Q: The target is a heavy-metal-associated domain-containing protein from Bacillus.

Target sequence: MEKEILKINAMTCNGCGNKVRKVVEGLGAQVSIDIPTRTVEVLYDEVLVTSKQIKDAIESVGYKVS

Starting antibody Fv, with heavy (HC) and light (LC) chains each numbered sequentially: VH: QVQLQESGPGLVKPSETLSLTCTVSGGSISSSNAIYGWIRQPPGKGLEWIGSINSTGSTLYNPSLKSRVTISVDTSKNQFSLKMNSMTAADTAVYYCARESTTRRRLRGRKRSRLEEYWGQGTLVTVSS VL: QSALTQPPSVSGAPGQRVAISCTGSSASIGDDSHVHWYQQLPRTAPKLLIYGKNYRASGVPDRFSGSQSGTSASLVITGLQPEDEADYFCQSLDSKILSYVFGTGTKVTVL

The two are predicted to dock like this:
Amino acid sequence: MEKEILKINAMTCNGCGNKVRKVVEGLGAQVSIDIPTRTVEVLYDEVLVTSKQIKDAIESVGYKVS
Amino acid sequence: QVQLQESGPGLVKPSETLSLTCTVSGGSISSSNAIYGWIRQPPGKGLEWIGSINSTGSTLYNPSLKSRVTISVDTSKNQFSLKMNSMTAADTAVYYCARESTTRRRLRGRKRSRLEEYWGQGTLVTVSS
Amino acid sequence: QSALTQPPSVSGAPGQRVAISCTGSSASIGDDSHVHWYQQLPRTAPKLLIYGKNYRASGVPDRFSGSQSGTSASLVITGLQPEDEADYFCQSLDSKILSYVFGTGTKVTVL
Repeated sequence: MEKEILKINAMTCNGCGNKVRKVVEGLGAQVSIDIPTRTVEVLYDEVLVTSKQIKDAIESVGYKVS
Repeated sequence: QVQLQESGPGLVKPSETLSLTCTVSGGSISSSNAIYGWIRQPPGKGLEWIGSINSTGSTLYNPSLKSRVTISVDTSKNQFSLKMNSMTAADTAVYYCARESTTRRRLRGRKRSRLEEYWGQGTLVTVSS
Repeated sequence: QSALTQPPSVSGAPGQRVAISCTGSSASIGDDSHVHWYQQLPRTAPKLLIYGKNYRASGVPDRFSGSQSGTSASLVITGLQPEDEADYFCQSLDSKILSYVFGTGTKVTVL
């Protein structure tokens, strides 16, 4: 299991957070979102999905990862 | 040992909705971070991923099918399901359900994850008037 | 077009080496991508052979191996056996369209 903390400045509301949550969870990762700090903590297994794939997936639904 | 079995009608009329169910045995659908998916294969052709759902209910869908596909889970029956609206002859295929998960094991003195996949036997769905 | 490209067929004699290419794009097969390989025997469900870049699934003989470079991946079968005659598919996540995509499939014939 790998852990990564991502900053997503455009994630300003619960609806934004829910879109990010759905895409990350859909790849088989666990996710914790903090809207006030605009951060996403991702827990994932690298044999299932990579860090780059998680970041690319978040960006594909409209949220740039810093 | 996890096992998957597809069930549903083998014949669907054009424009109607396909409804398939996958029953999971030998493991709980809700007790793991597994991914449950649907894949189809037209006769004599290649594989096409339809979509997937995880244990929290989050879904991903093939963009070319997304407008007419819904995948859901029923934890009380240990099942997940596929609905596909507006069926046409082009949707005639063998439909497979599958489960993907990881386990951790020691390899050469280090802990490493191993990917495990289980597929159902597949069910042929024919779309015909 | 999101499918991964594979040759339609390859062949080899028993004991020989065959290789199957799988070509994608930077969105589907890149440096950090995982490429899975599946074997499909006639009238059966696909079976996972290789996951990630080169891990063998449980029970898969070590004559099966994978490699990856650039936007392509390869499955290699050494010591080809009659039971290896099957269809083979690669698979990856296309992160631009957020879709799992399969290769076009390769029939391996054992001569």

A: All structures and binding changes here are computed predictions, not measurements.

Q: What does the first step, HC R104P with LC K53N, do?

A: It is predicted to be tolerated. HC R104 only grazes target M1, and proline loses that touch, while neither residue at LC 53 holds a steady contact. With no gain, the starting design remains the current lead.

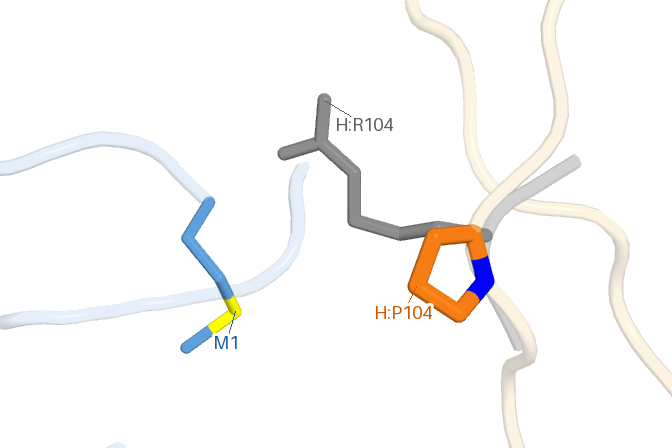
HC R104P near target M1, with the old side chain gray, the new one orange and target residues blue. Here and below, any dashes link polar atoms that lie close in one sampled model; the description keeps to bonds found in a majority of the models.

Q: What about HC T56F with LC H34Y?

A: That pair is predicted to be severely damaging. LC Y34 keeps histidine's hydrogen bond to the target E46 backbone and touches more of that loop. However, phenylalanine cannot replace HC T56's hydrogen bond to target E25, which may contribute to the drop.

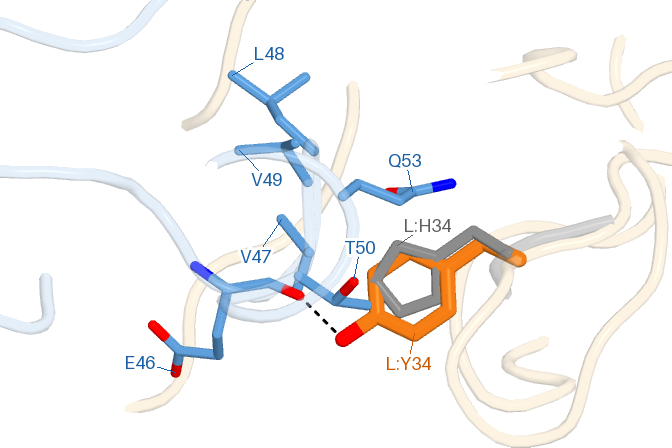
LC H34Y beside target residues E46 to T50.

Q: And HC N33H with LC Y55N?

A: These edits are predicted to be tolerated, and neither is kept. HC H33 gains a hydrogen bond to target Q30, where asparagine had no lasting contact. Losses elsewhere may offset it, including LC Y55's faint touch on target V47 and HC L60's contact with target L27.

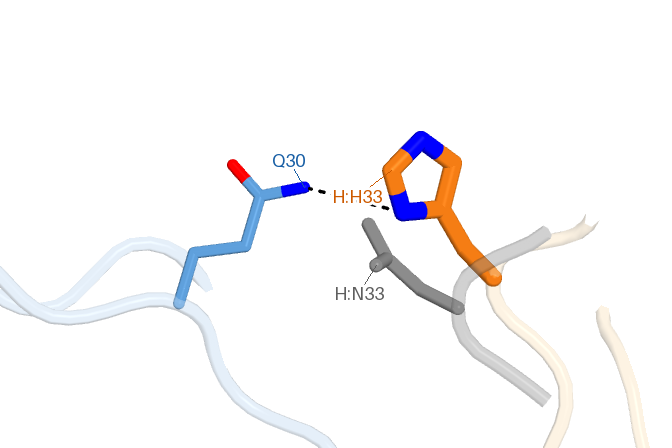
HC N33H beside target Q30.

Q: How do LC Y51R and LC L93I fare?

A: They are predicted to be very damaging. LC R51 still meets target V47, but LC I93 loses target L27 while keeping Q53. Either the lost hydrophobic contact or a charge placed against valine could be responsible.

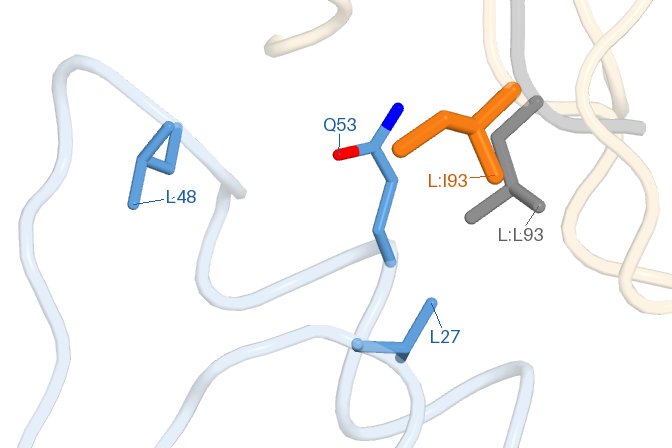
LC L93I with target L27, L48 and Q53.

Q: What happens with HC I35Q and HC L60N?

A: The prediction is severely damaging. HC Q35 stays against target G28 and adds a hydrogen bond to the E25 backbone, but HC N60 gives up most of leucine's contact with target G26 and L27. This helix end probably prefers nonpolar partners.

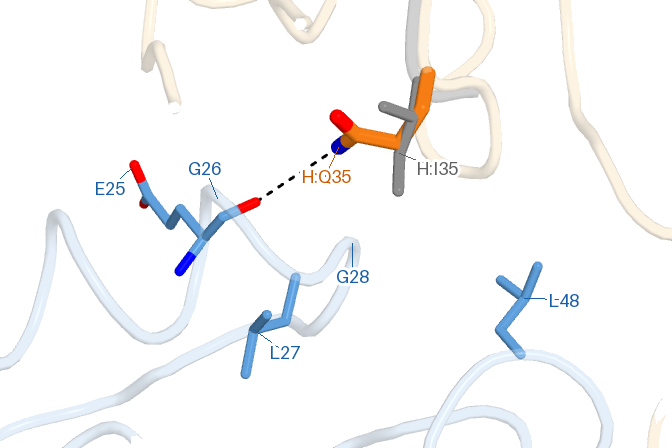
HC I35Q near target E25 to G28 and L48.

Q: What about HC N33F with LC S95T?

A: This step is predicted to be advantageous, and both edits enter the current lead. Unlike asparagine, HC F33 nestles against target M1, Q30, L43 and Y44, and neighboring HC S32 gains a hydrogen bond to target Q30. LC T95 loses serine's hydrogen bond to target D56 but touches both D56 and Q53. Burying the aromatic ring plausibly helps, though neither edit is tested alone.

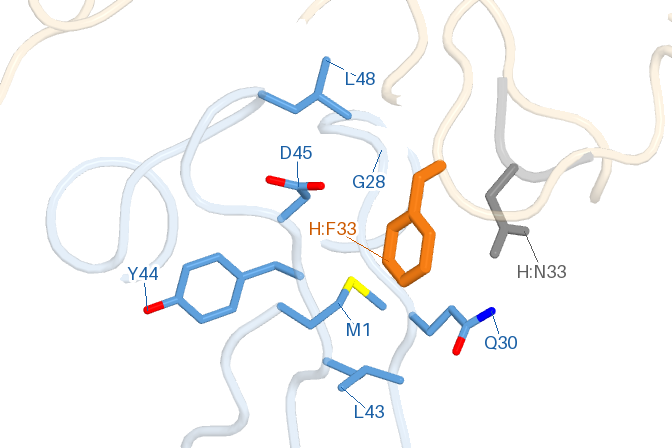
HC N33F among target M1, Q30, L43 and Y44.

Q: From there, what do HC S113E and LC S33R do?

A: They are predicted to be tolerated, leaving the current lead unchanged. HC E113 trades a hydrogen bond to target D45 for one to the M1 backbone. LC R33, replacing a scarcely engaged serine, forms a salt bridge with target D56. Each also nears a like charge, target D45 and K52 respectively, perhaps canceling the gains.

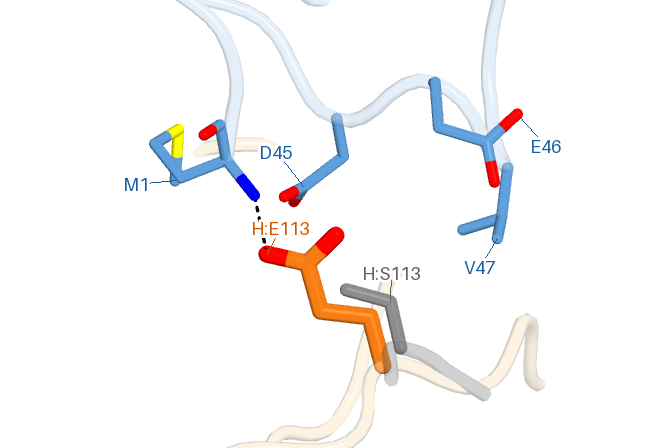
HC S113E with target M1, D45 and V47.

Q: And HC S52M with LC S33L?

A: Together they are predicted to be highly damaging. Both replace glancing contacts with fuller ones, HC M52 against target G26 and LC L33 against target K52 and Q53. Yet HC I35 loses target L27, G28 and L48, suggesting that added bulk displaces it.

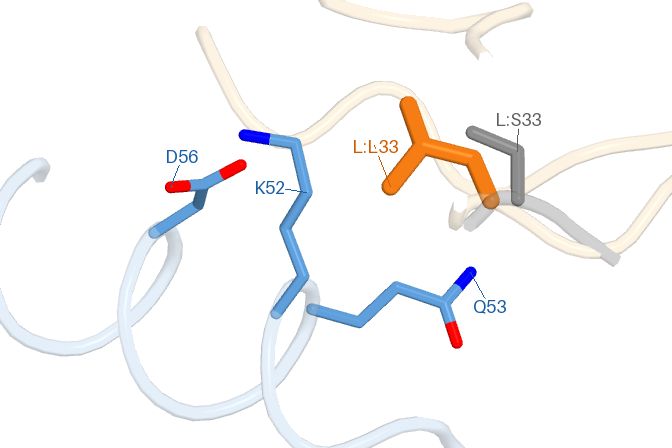
LC S33L beside target K52, Q53 and D56.

Q: What comes of HC T56R with HC L60T?

A: A damaging effect is predicted. HC R56 turns a hydrogen bond to target E25 into a salt bridge, but approaches the target's positive R21. HC T60 loses target L27 and only brushes G26, as asparagine did. Repulsion, lost packing or both may outweigh the bridge.

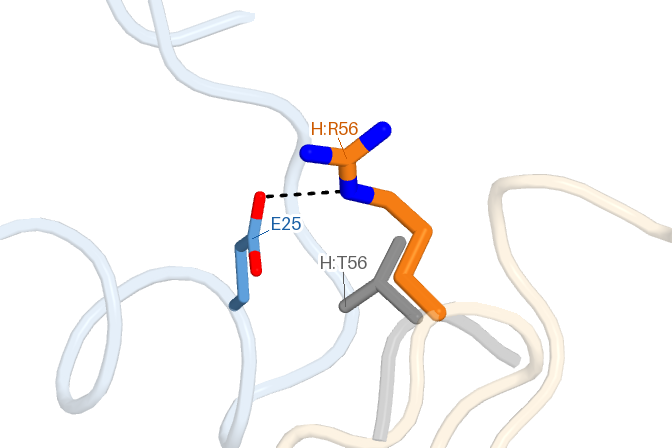
HC T56R beside target E25.

Q: How about HC S32N with HC L115W?

A: This is predicted to be damaging. HC N32 touches target Q30 without serine's hydrogen bond. HC W115 meets target V47 and L48 as leucine did, but HC I35 and HC E100 lose target L48, possibly crowded out by the large ring.

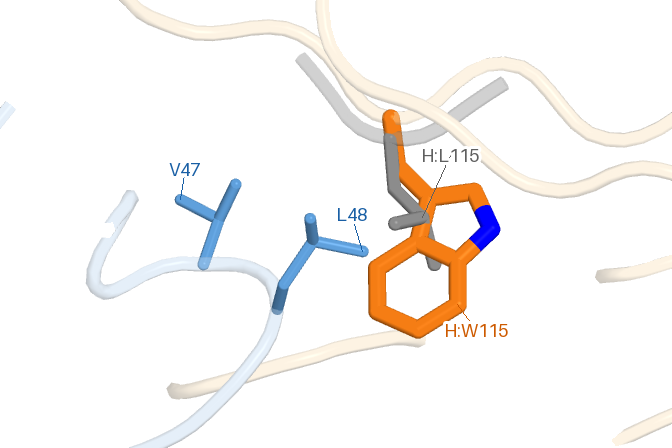
HC L115W with target V47 and L48.

Q: What do HC F33V and HC S58L do?

A: They come out as damaging in the prediction. HC V33 loses phenylalanine's whole patch and merely skims target L48. HC L58 lies against target K22 and E25, but the hydrogen bonds from HC S58 and HC N54 to that glutamate disappear. Either edit could explain the result.

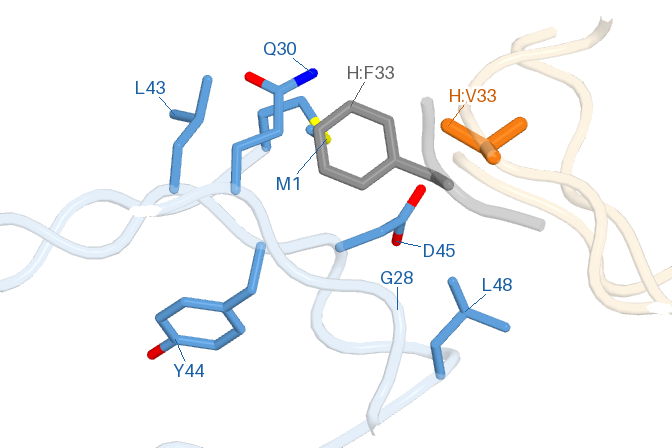
HC F33V near target M1, Q30, L43, Y44 and L48.

Q: And HC F33M with LC L98W?

A: The pair is predicted to be damaging. HC M33 retains target M1 and Q30 but loses L43 and Y44, suggesting that a flexible chain substitutes poorly for the ring. LC W98 spreads along the target helix from Q53 to S60, but gives up leucine's contact with target V23.

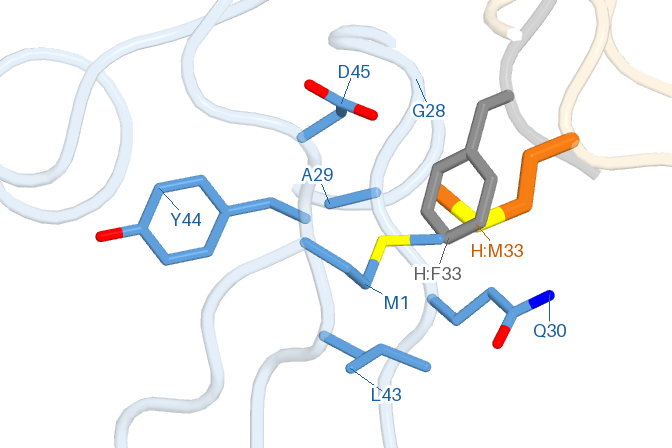
HC F33M among target M1, Q30, L43 and Y44.

Q: What about HC T102V with LC Y100F?

A: Removing these hydroxyls is predicted to be tolerated, and the current lead stands. HC V102 loses the hydrogen bond to target D45 but stays against it and adds target L48, which may compensate. LC F100 sheds only a faint contact with target L27.

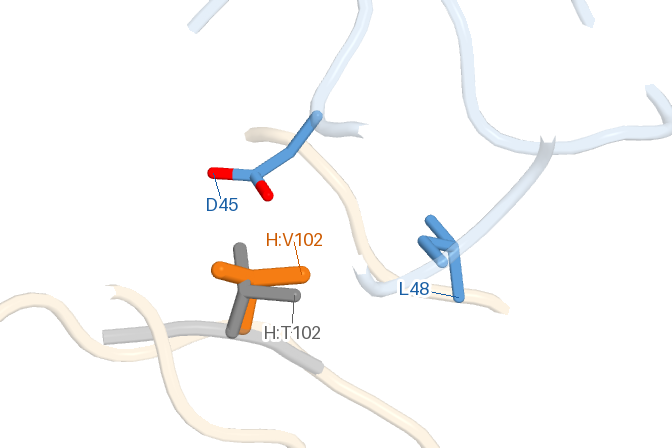
HC T102V beside target D45 and L48.

Q: How do HC R104Y and LC L98Q turn out?

A: They are predicted to be severely damaging. HC Y104 loses the contact arginine now makes with target M1, and LC Q98 keeps target A57 but loses V23. Proline was tolerated at HC 104, albeit in the starting design, so a polar glutamine at a hydrophobic spot seems the likelier cause.

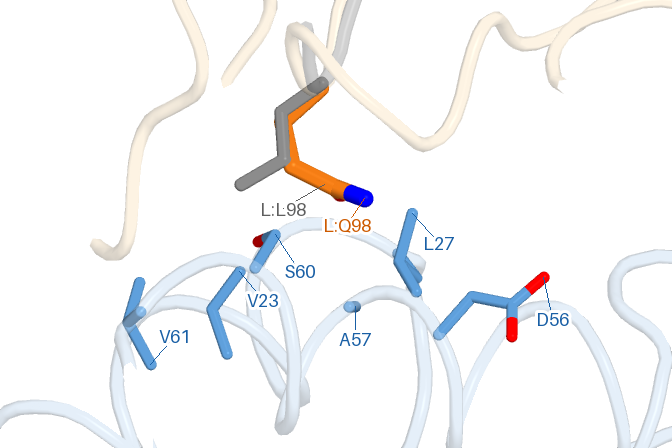
LC L98Q near target V23, L27 and A57.

Q: And LC S33V with LC T95N?

A: That step is predicted to be damaging. LC V33 settles more fully against target Q53, while LC N95 leaves that residue and gains a hydrogen bond to target D56. These contacts do not clearly explain the decline.

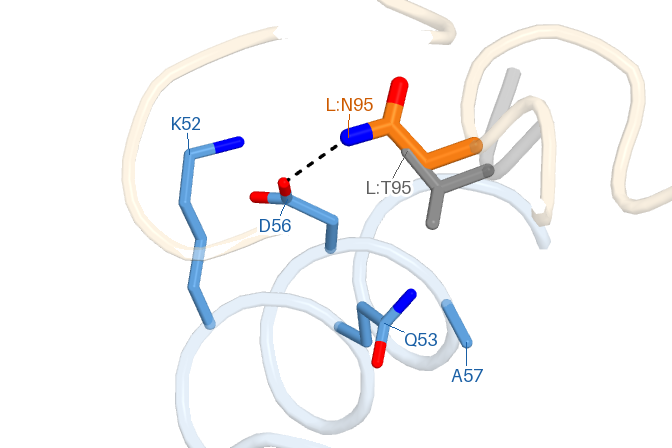
LC T95N with target Q53 and D56.

Q: What happens with HC S32R and HC N54S?

A: The combination is predicted to be advantageous and becomes the current lead. HC R32 keeps a hydrogen bond to target Q30 and lays its longer side chain against target M1 and Q30. HC S54 loses asparagine's hydrogen bond to the target E25 backbone. The added packing may outweigh that loss, though the edits' contributions cannot be separated.

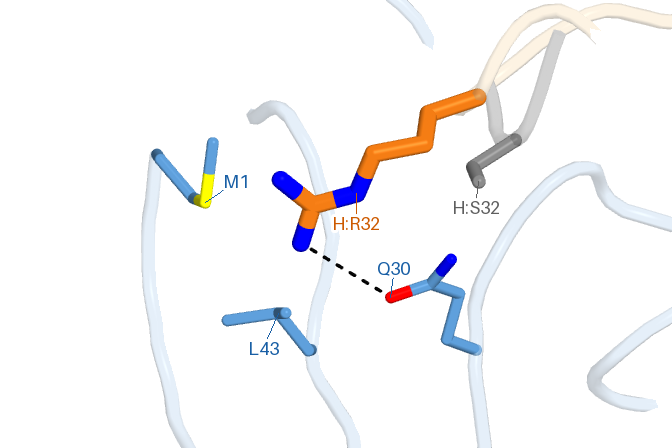
HC S32R beside target M1, Q30 and L43.

Q: What about HC R32I with HC T102P?

A: They are predicted to be tolerated and are not carried forward. HC I32 loses target M1 and only grazes Q30, while HC P102 still touches target D45 but loses V47. Both positions give up their hydrogen bonds, so the contacts leave the unchanged outcome unexplained.

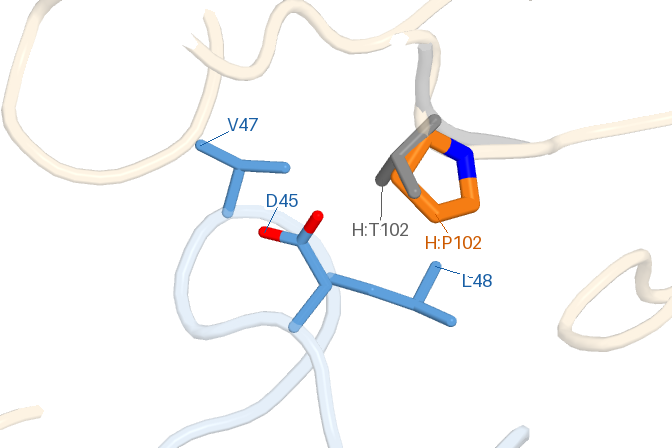
HC T102P with target D45, V47 and L48.

Q: Which design is best overall?

A: The one carrying HC S32R, HC N33F, HC N54S and LC S95T, which has a confidently modeled interface and is predicted to bind better than the start.

Its sequence: VH: QVQLQESGPGLVKPSETLSLTCTVSGGSISSRFAIYGWIRQPPGKGLEWIGSISSTGSTLYNPSLKSRVTISVDTSKNQFSLKMNSMTAADTAVYYCARESTTRRRLRGRKRSRLEEYWGQGTLVTVSS VL: QSALTQPPSVSGAPGQRVAISCTGSSASIGDDSHVHWYQQLPRTAPKLLIYGKNYRASGVPDRFSGSQSGTSASLVITGLQPEDEADYFCQSLDTKILSYVFGTGTKVTVL

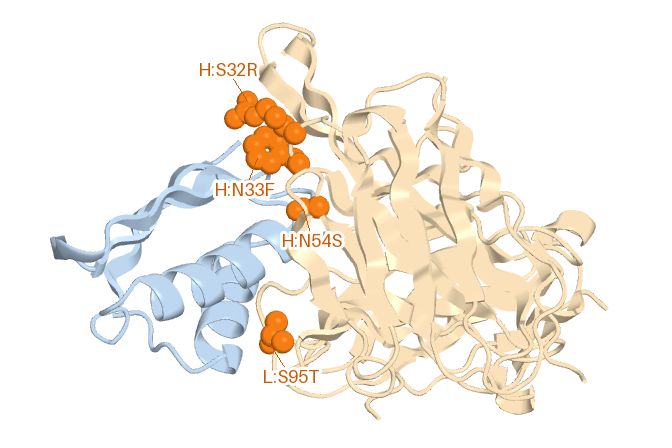
The final complex, with the target pale blue, the binder pale orange and side chains that differ from the start as orange spheres.

Q: What does this target want from a binder?

A: The predictions favor well-fitted nonpolar side chains, although paired edits make each assignment an inference. They point to phenylalanine at HC 33 against target M1, Q30, L43 and Y44. They also favor medium-sized aliphatic residues: HC I35, HC L60 and LC L93 around target L27, LC L98 at target V23 and A57, and HC L115 at target V47 and L48. LC H34 and LC Y51 appear worth keeping along the target loop from E46 to T50.

Among polar contacts, the predictions favor small hydroxyl side chains at HC 56 and HC 58, hydrogen-bonded to target E25, and threonine at LC 95 beside target Q53 and D56. HC 32 accommodates arginine or isoleucine, and the hydrogen bond from HC 102 to target D45 looks dispensable.

They disfavor polar replacements at the hydrophobic contacts and bulk that dislodges neighbors such as HC I35. New salt bridges that also bring like charges together show no predicted gain.